# Changing a minibinder against a Bacteroidales DXD-motif glycosyltransferase protein

Target sequence: MYNVMIPKIIHYCWFGGKPLPPKAKKYIESWKKFCPDYEIKEWNESNFDVHCCRYVEEAYNAKKWAFVSDYARFLALYNEGGIYFDTDIEVLKPFDNLLGCGAFFGFGWETLTLPVFGASKALIVIERFYTTMNKEHLFKQMVLMIYLR

Starting binder sequence: VSDEDLRAGLVIVYPKEYVEEKLSSPEGAEEFKKLLLKEIEKFKKEYEKRFPNEDKGKESKDHAIALQDRAGEAAKDPNNIIFLFHPGKR

The two are predicted to dock like this:
Amino acid sequence: MYNVMIPKIIHYCWFGGKPLPPKAKKYIESWKKFCPDYEIKEWNESNFDVHCCRYVEEAYNAKKWAFVSDYARFLALYNEGGIYFDTDIEVLKPFDNLLGCGAFFGFGWETLTLPVFGASKALIVIERFYTTMNKEHLFKQMVLMIYLR
Amino acid sequence: VSDEDLRAGLVIVYPKEYVEEKLSSPEGAEEFKKLLLKEIEKFKKEYEKRFPNEDKGKESKDHAIALQDRAGEAAKDPNNIIFLFHPGKR
């Protein structure tokens, strides 16, 4: 077991090729303001293989960017560690006090989506979530939950 | 549970090994999901009981900060896996 802190990397996803909306840029400025020493990394078609599996490719071809992002966020945290934010998350204070745990997961009460989470690199918990998302049955259940919000 | 803690949200903490064991099979993963949903529902019932006329969608930055502070105490242990549920949309 590695006693490694969550690295200071903030990941977000933006698929579809359109520019970030002004609202999203405003939220990202709050990330820079309170977490100035964190790297901020966008995941998009240039650095994420949207043909990596059947689920992702089908979602991408159907222009379901949120479903592509659901998969990509888990892969990003497994491979690199760090914190994931949806682009509508406002940061109100530094996240430094959360970096010491194995992982944290923030959920909204009316949805089963995962707008905020953080993990150390190669955490088995994240691998189990990622592997579960690859299984067609569990993927379809997660997609239905997202649609029903 | 104080009114302020309830308004801030729910913090649930599990040991890393416990979560890894639960997620090791589809049956364990479904059981773990049900466990989390049960805790959320219990918290929602207490919230509605204490704040039956609360303006849903109203967001307090102080409550979000307070929840993160509570999570920060638990985050001092690298073996902790932390689940956070906040009233409101984000």

Our target was a Bacteroidales protein containing a glycosyltransferase sugar-binding region with a DXD motif. The binder had 90 residues, so any residue numbered above 90 belongs to the target.

The site centred on the target strand from Ala103 to Gly108, which paired with the binder's second strand. The binder's fourth helix lay along target Glu90 to Cys101, its third helix met Trp109, and its second reached the patch from Leu123 to Phe129. Every structure and outcome here is a computational prediction, and none came from an assay.

Each mutant was built on the incumbent, the best design up to that point, and compared with it.

## E20M/Q68Y

We begin with E20M/Q68Y, a poorer predicted binder than the starting design. Binder Gln68, in the fourth helix, had rested against target Lys93, Phe95 and Leu98 while hydrogen-bonding to Asn97 and the Pro94 backbone. Tyrosine merely grazed that loop, which suggests that the ring could not stand in for a flexible amide. In the second helix, Met20 traded Ile124 and a backbone hydrogen bond to Arg128 for contact with Val125, so either change could have been costly.

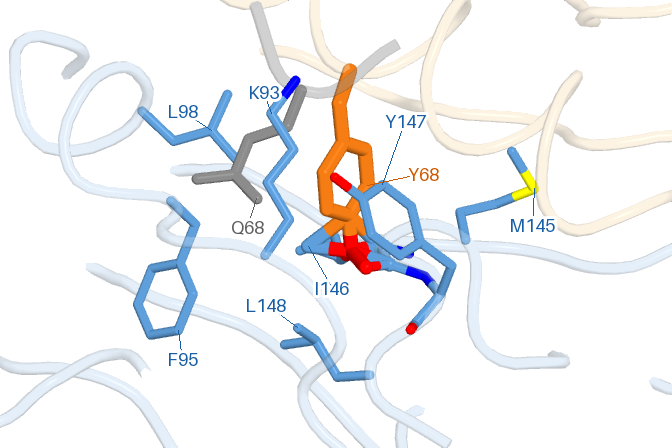
Q68Y is shown with the old side chain in gray, the new one in orange, and target residues including Lys93, Phe95 and Leu98 in blue. The close-ups each come from a single predicted structure, whose polar contacts are dashed; the description keeps to bonds found in a majority of the models.

## A71L/G72A

With A71L/G72A, the modelled interface deteriorated. These small fourth-helix residues had only brushed the target around Leu98, and their larger replacements found no firm contact. The binder shifted, and its Lys61 lost a salt bridge to target Glu90. Perhaps the added bulk changed how the helix was seated.

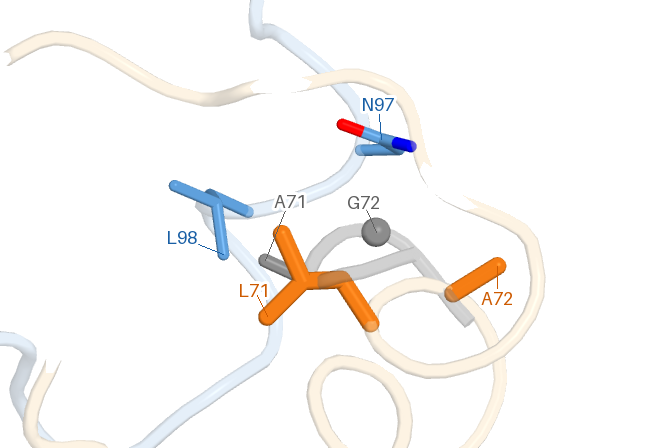
A71L and G72A appear beside target Asn97 and Leu98.

## K61R/L84M

The predicted effect of K61R/L84M was positive. Binder Arg61 kept the salt bridge to target Glu90 and the contact with Leu92. On the binder's second strand, Met84 preserved the backbone pairing and added packing against Phe104 and Gly106. A flexible methionine may have reached surface that branched leucine missed, although neither change was tested alone. This mutant became the incumbent.

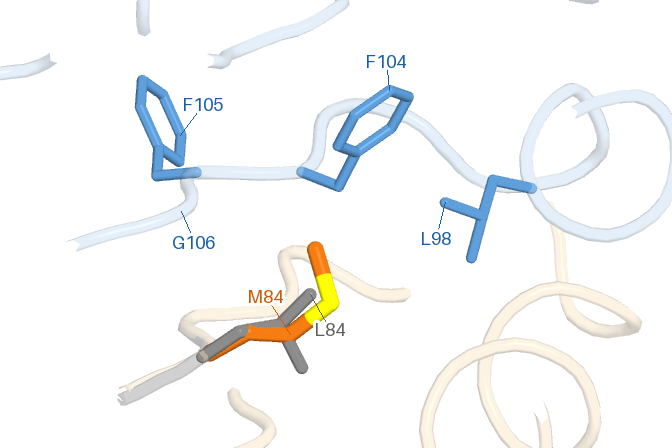
L84M is drawn with target Leu98, Phe104, Phe105 and Gly106.

## I81P/I82V

I81P/I82V was far less likely to bind, by the model, and could not be placed reliably on the target. Both binder isoleucines had packed along the paired strands, Ile81 against Gly102, Ala103 and Phe105, and Ile82 against Cys101 and Phe104. Proline lacks a backbone amide hydrogen and fits poorly within strands, so it plausibly disrupted the pairing.

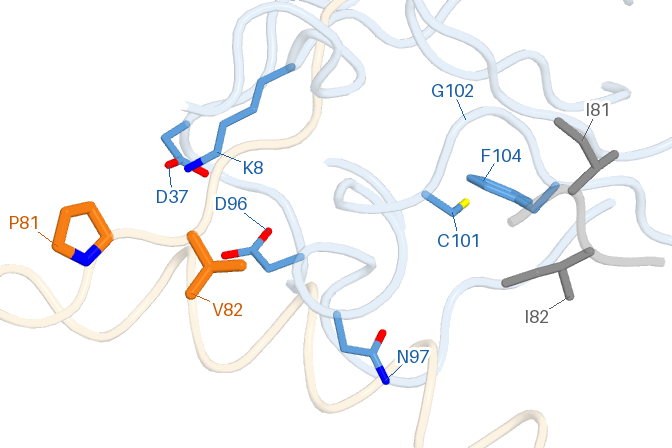
I81P and I82V are laid onto the earlier design's pose, near target Cys101, Gly102 and Phe104.

## G72N/P78S/I82V

G72N/P78S/I82V was predicted to be deleterious. The binder's loop residue Ser78 and strand residue Val82 kept their predecessors' contacts, which points to proline as the greater problem in the previous mutant. Binder Asn72 now leaned on Asn97, but Gln68, one helical turn away, lost its hydrogen bonds to that residue and its contact with Phe95. The two side chains may have competed for space.

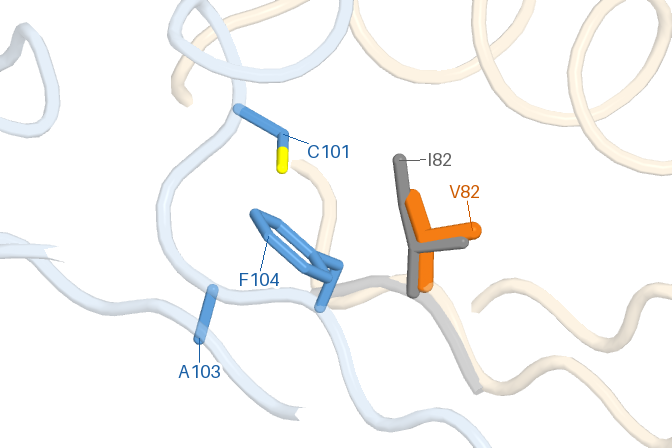
I82V is seen with target Cys101, Ala103 and Phe104.

## E20Y/G72M/F83W

Next came E20Y/G72M/F83W, a poorer predicted binder than the incumbent. Binder Tyr20 met Leu123 in place of Ile124 and Arg128, while Trp83 reached the same Phe105 and Phe107 as the smaller phenylalanine had. Met72 settled against Asn97, and binder Gln68 again lost Phe95 and a backbone hydrogen bond to Asn97. The larger side chains apparently did not repay these losses.

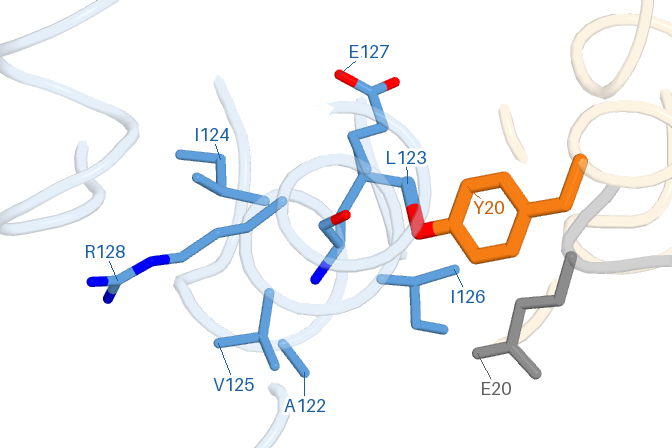
E20Y is shown along the target segment from Ala122 to Arg128.

## I65T/I82S

For I65T/I82S, the predicted effect was strongly negative, and no dependable binding arrangement emerged. Binder Ile65 had supported the fourth helix against Leu92, and Ile82 had covered Cys101 and Phe104. Small hydroxyl-bearing side chains were probably poor substitutes on these nonpolar surfaces.

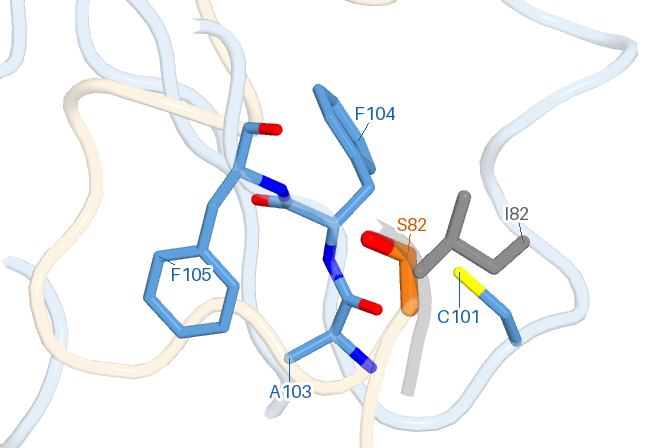
I82S is superimposed on the earlier design's pose, with target Cys101, Ala103, Phe104 and Phe105.

## E59Y/R90M

E59Y/R90M was a better predicted binder, and both loop changes were carried forward. Here the contacts offer no explanation. Binder position 59 made no lasting contact before or after. At the binder's C-terminus, Arg90 had formed salt bridges with target Asp86 and Asp88 and touched target Ile89 and Pro115, whereas Met90 had no settled partner.

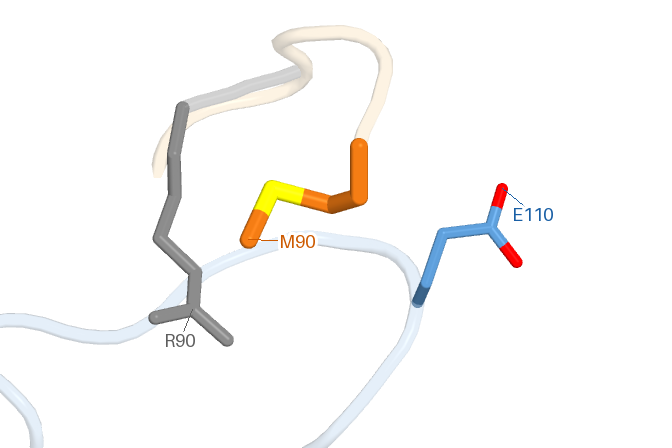
R90M appears near target Glu110, with the old binder laid onto the new pose.

## E48Q/M84E

E48Q/M84E was predicted to be roughly neutral, so the incumbent stayed. In the binder's third helix, Gln48 still lay against Trp109. Binder Glu84 lost the packing on Phe104 but retained the backbone hydrogen bonds to Phe105 and Phe107, while contacts elsewhere came and went. I take this to suggest that the backbone at position 84 mattered more than the methionine side chain.

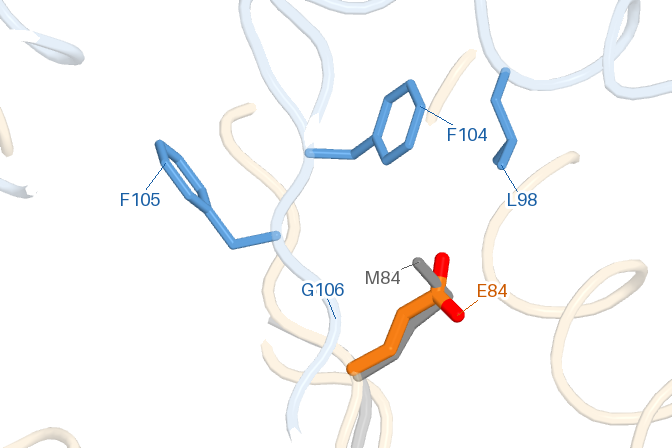
M84E is drawn among target Leu98, Phe104, Phe105 and Gly106.

## Y14L/I81V/M90R

The modelled interface deteriorated with Y14L/I81V/M90R. Position 14, on the binder's first strand, had no stable target contact either way. Binder Val81, a carbon shorter than isoleucine, held Phe105 but lost Gly102 and Ala103. The restored Arg90 only skimmed target Asp88, Ile89 and Glu90. Thinner strand packing, the returning charge, or both may have been responsible.

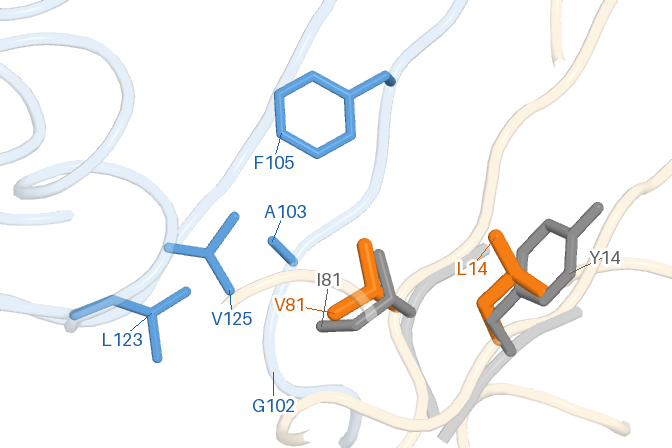
I81V and Y14L are shown with target Gly102, Ala103, Phe105, Leu123 and Val125.

## L37T/G72Q/F85L

L37T/G72Q/F85L was about as likely to bind as the incumbent, by the model, and was not kept. In the binder's third helix, Thr37 let go of Leu112, and on its strand, Leu85 retained Phe107 but lost Gly108 and Trp109. Binder Gln72 gained a hydrogen bond to Asn97, possibly offsetting another erosion of Gln68's contacts with Phe95 and Asn97.

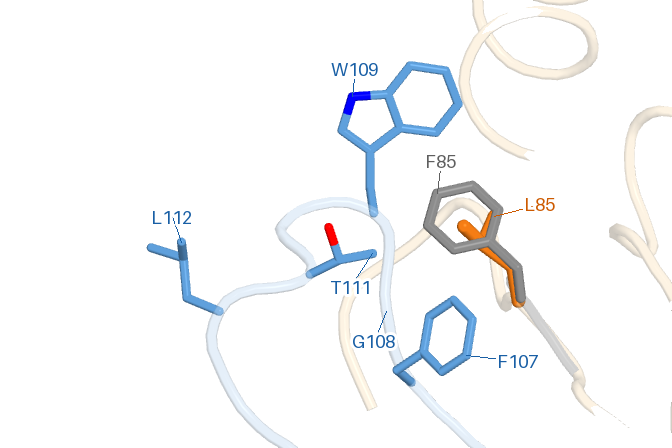
F85L appears with target Phe107, Gly108, Trp109 and Leu112.

## K44W/I82D

K44W/I82D was a much poorer predicted binder, with no trustworthy placement on the target. Binder Lys44, in the third helix, had lain against Trp109 and hydrogen-bonded to its backbone. Aspartate at binder position 82 would have put a charge against Cys101 and Phe104. As with serine there, a polar side chain was a likely culprit, though both came with a second change.

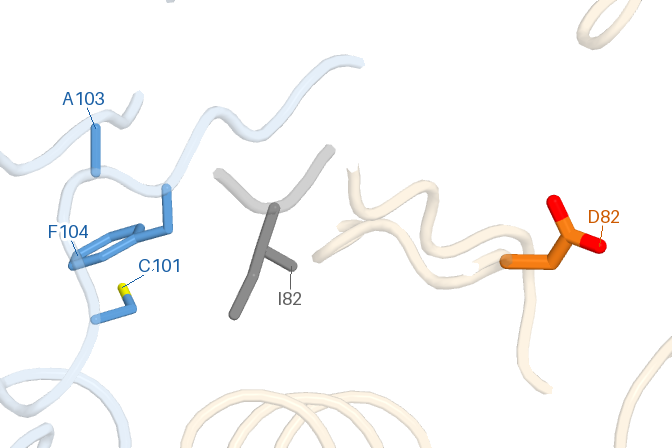
I82D is overlaid on the earlier design's pose, beside target Cys101, Ala103 and Phe104.

## D62E/A64N/F85I

With D62E/A64N/F85I, the modelled interface improved, giving us a new incumbent. In the binder's fourth helix, Glu62 stayed off the target, while Asn64 packed against Leu92, which alanine had scarcely reached. Binder Ile85 touched only Phe107, giving up Gly108 and Trp109.

The binder's third helix also lost some contacts with Trp109, but its Gly88 gained a backbone hydrogen bond there, and its Met84 picked up Leu98 and Gly106. Isoleucine favors strand geometry more than leucine does and may have helped extend the pairing, but the credit belongs to the set.

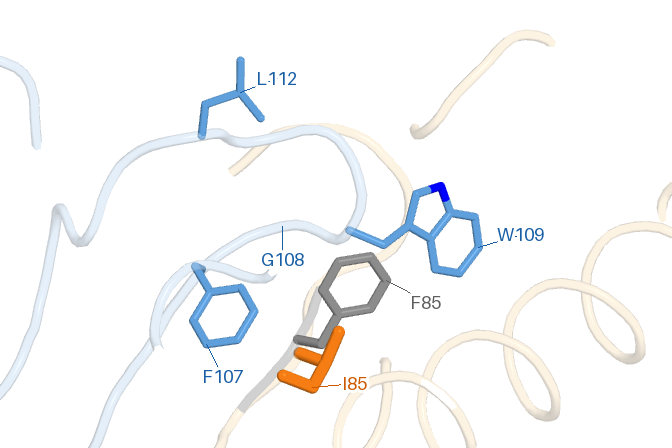
F85I is seen alongside target Phe107, Gly108, Trp109 and Leu112.

## Y14L/K33F

The predicted effect of Y14L/K33F was negligible, and the incumbent remained. Binder Leu14 again had no steady target partner. In the third helix, Phe33 reached a hydrophobic patch of Phe129, Met142 and Ile146, whereas lysine had only brushed Leu148 and Arg149. However, binder Leu36 and Leu37 lost Leu148, and Phe83 lost Phe107, so the gains and losses may have cancelled.

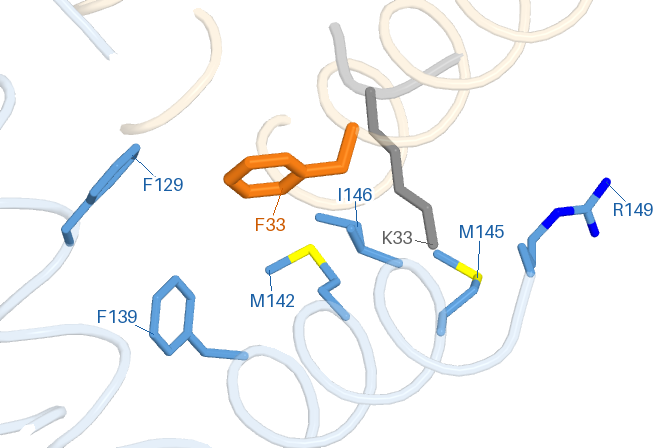
K33F is drawn with target Phe129, Met142, Ile146 and Arg149.

## D69Q/H86M

D69Q/H86M was predicted to be deleterious. In the binder's fourth helix, Asp69 had formed a salt bridge with Lys93, which neutral glutamine reduced to a hydrogen bond. Binder Met86 kept the strand pairing and added Gly106, yet Gly88 lost its backbone bonds to Trp109 and Glu110, and Met84 lost Leu98. Either the missing charge pair or the loosened tail could account for the result.

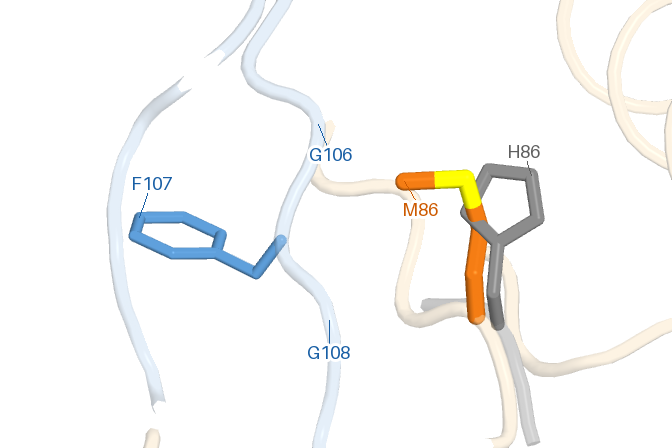
H86M is shown against target Gly106, Phe107 and Gly108.

## H86P/M90R

By the model, H86P/M90R was less likely to bind. Binder His86 had made backbone hydrogen bonds with Phe107 and Trp109. Proline, which cannot donate such a bond, kept neither, and binder Gly88 also lost its bond to Trp109. In this incumbent, Met90 had come to rest on Gly106, Phe107 and Val116, while arginine lay against target Ile89 instead. Both changes plausibly frayed this end of the interface.

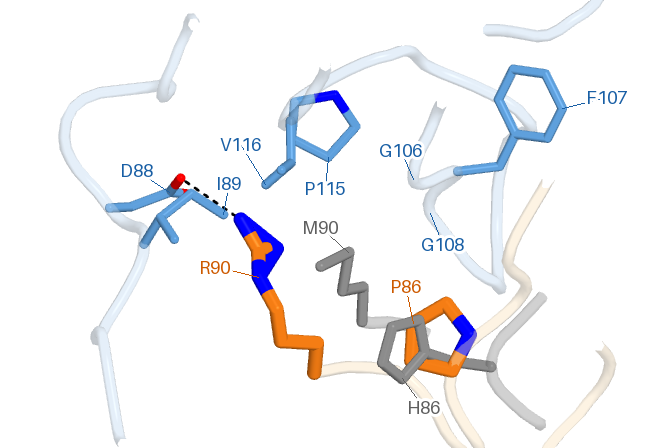
H86P and M90R appear with target Ile89, Gly106, Phe107 and Val116.

## The resulting design

The best design overall carried E59Y/K61R/D62E/A64N/L84M/F85I/R90M. It was a far better predicted binder than the start, with a confidently modelled interface.

Final binder sequence: VSDEDLRAGLVIVYPKEYVEEKLSSPEGAEEFKKLLLKEIEKFKKEYEKRFPNEDKGKYSREHNIALQDRAGEAAKDPNNIIFMIHPGKM

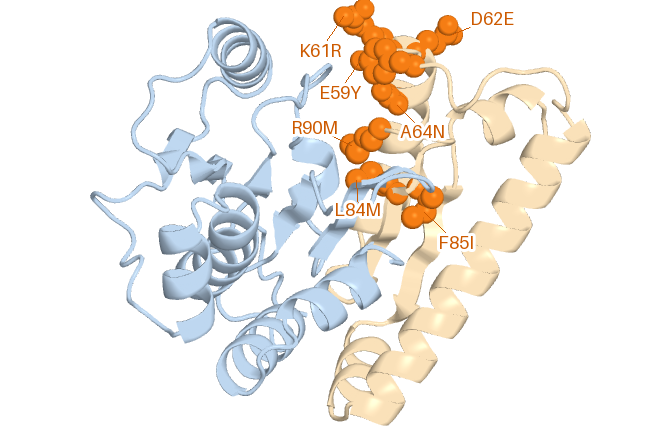
The whole final complex is shown with the target in pale blue, the binder in pale orange, and side chains that differ from the start as orange spheres.

## What this target wants from a binder

Let me close with what the predictions favored, remembering that changes always came in groups. At the centre was a binder strand and its flanking loops, from position 78 to 88, hydrogen-bonded backbone to backbone along target Gly102 to Glu110. The favored side chains were isoleucine at 81, 82 and 85, phenylalanine at 83 and histidine at 86, with methionine preferred to arginine at the terminus. Position 84 was more forgiving.

On the binder's fourth helix, the predictions favored Gln68 for its hydrogen bonds, a positive residue at 61 facing target Glu90, a negative one at 69 facing Lys93, and packing from 64 and 65 against Leu92. Binder Phe43, Lys44 and Tyr47 covered Trp109, while nonpolar Val19 and Leu23 covered the patch around Val125.

Above all, the predictions argued against proline in the pairing strand and polar or charged residues at binder position 82. Mutants that enlarged binder Gly72 never came out ahead and usually disturbed Gln68, so a new contact should be weighed against the ones it displaces.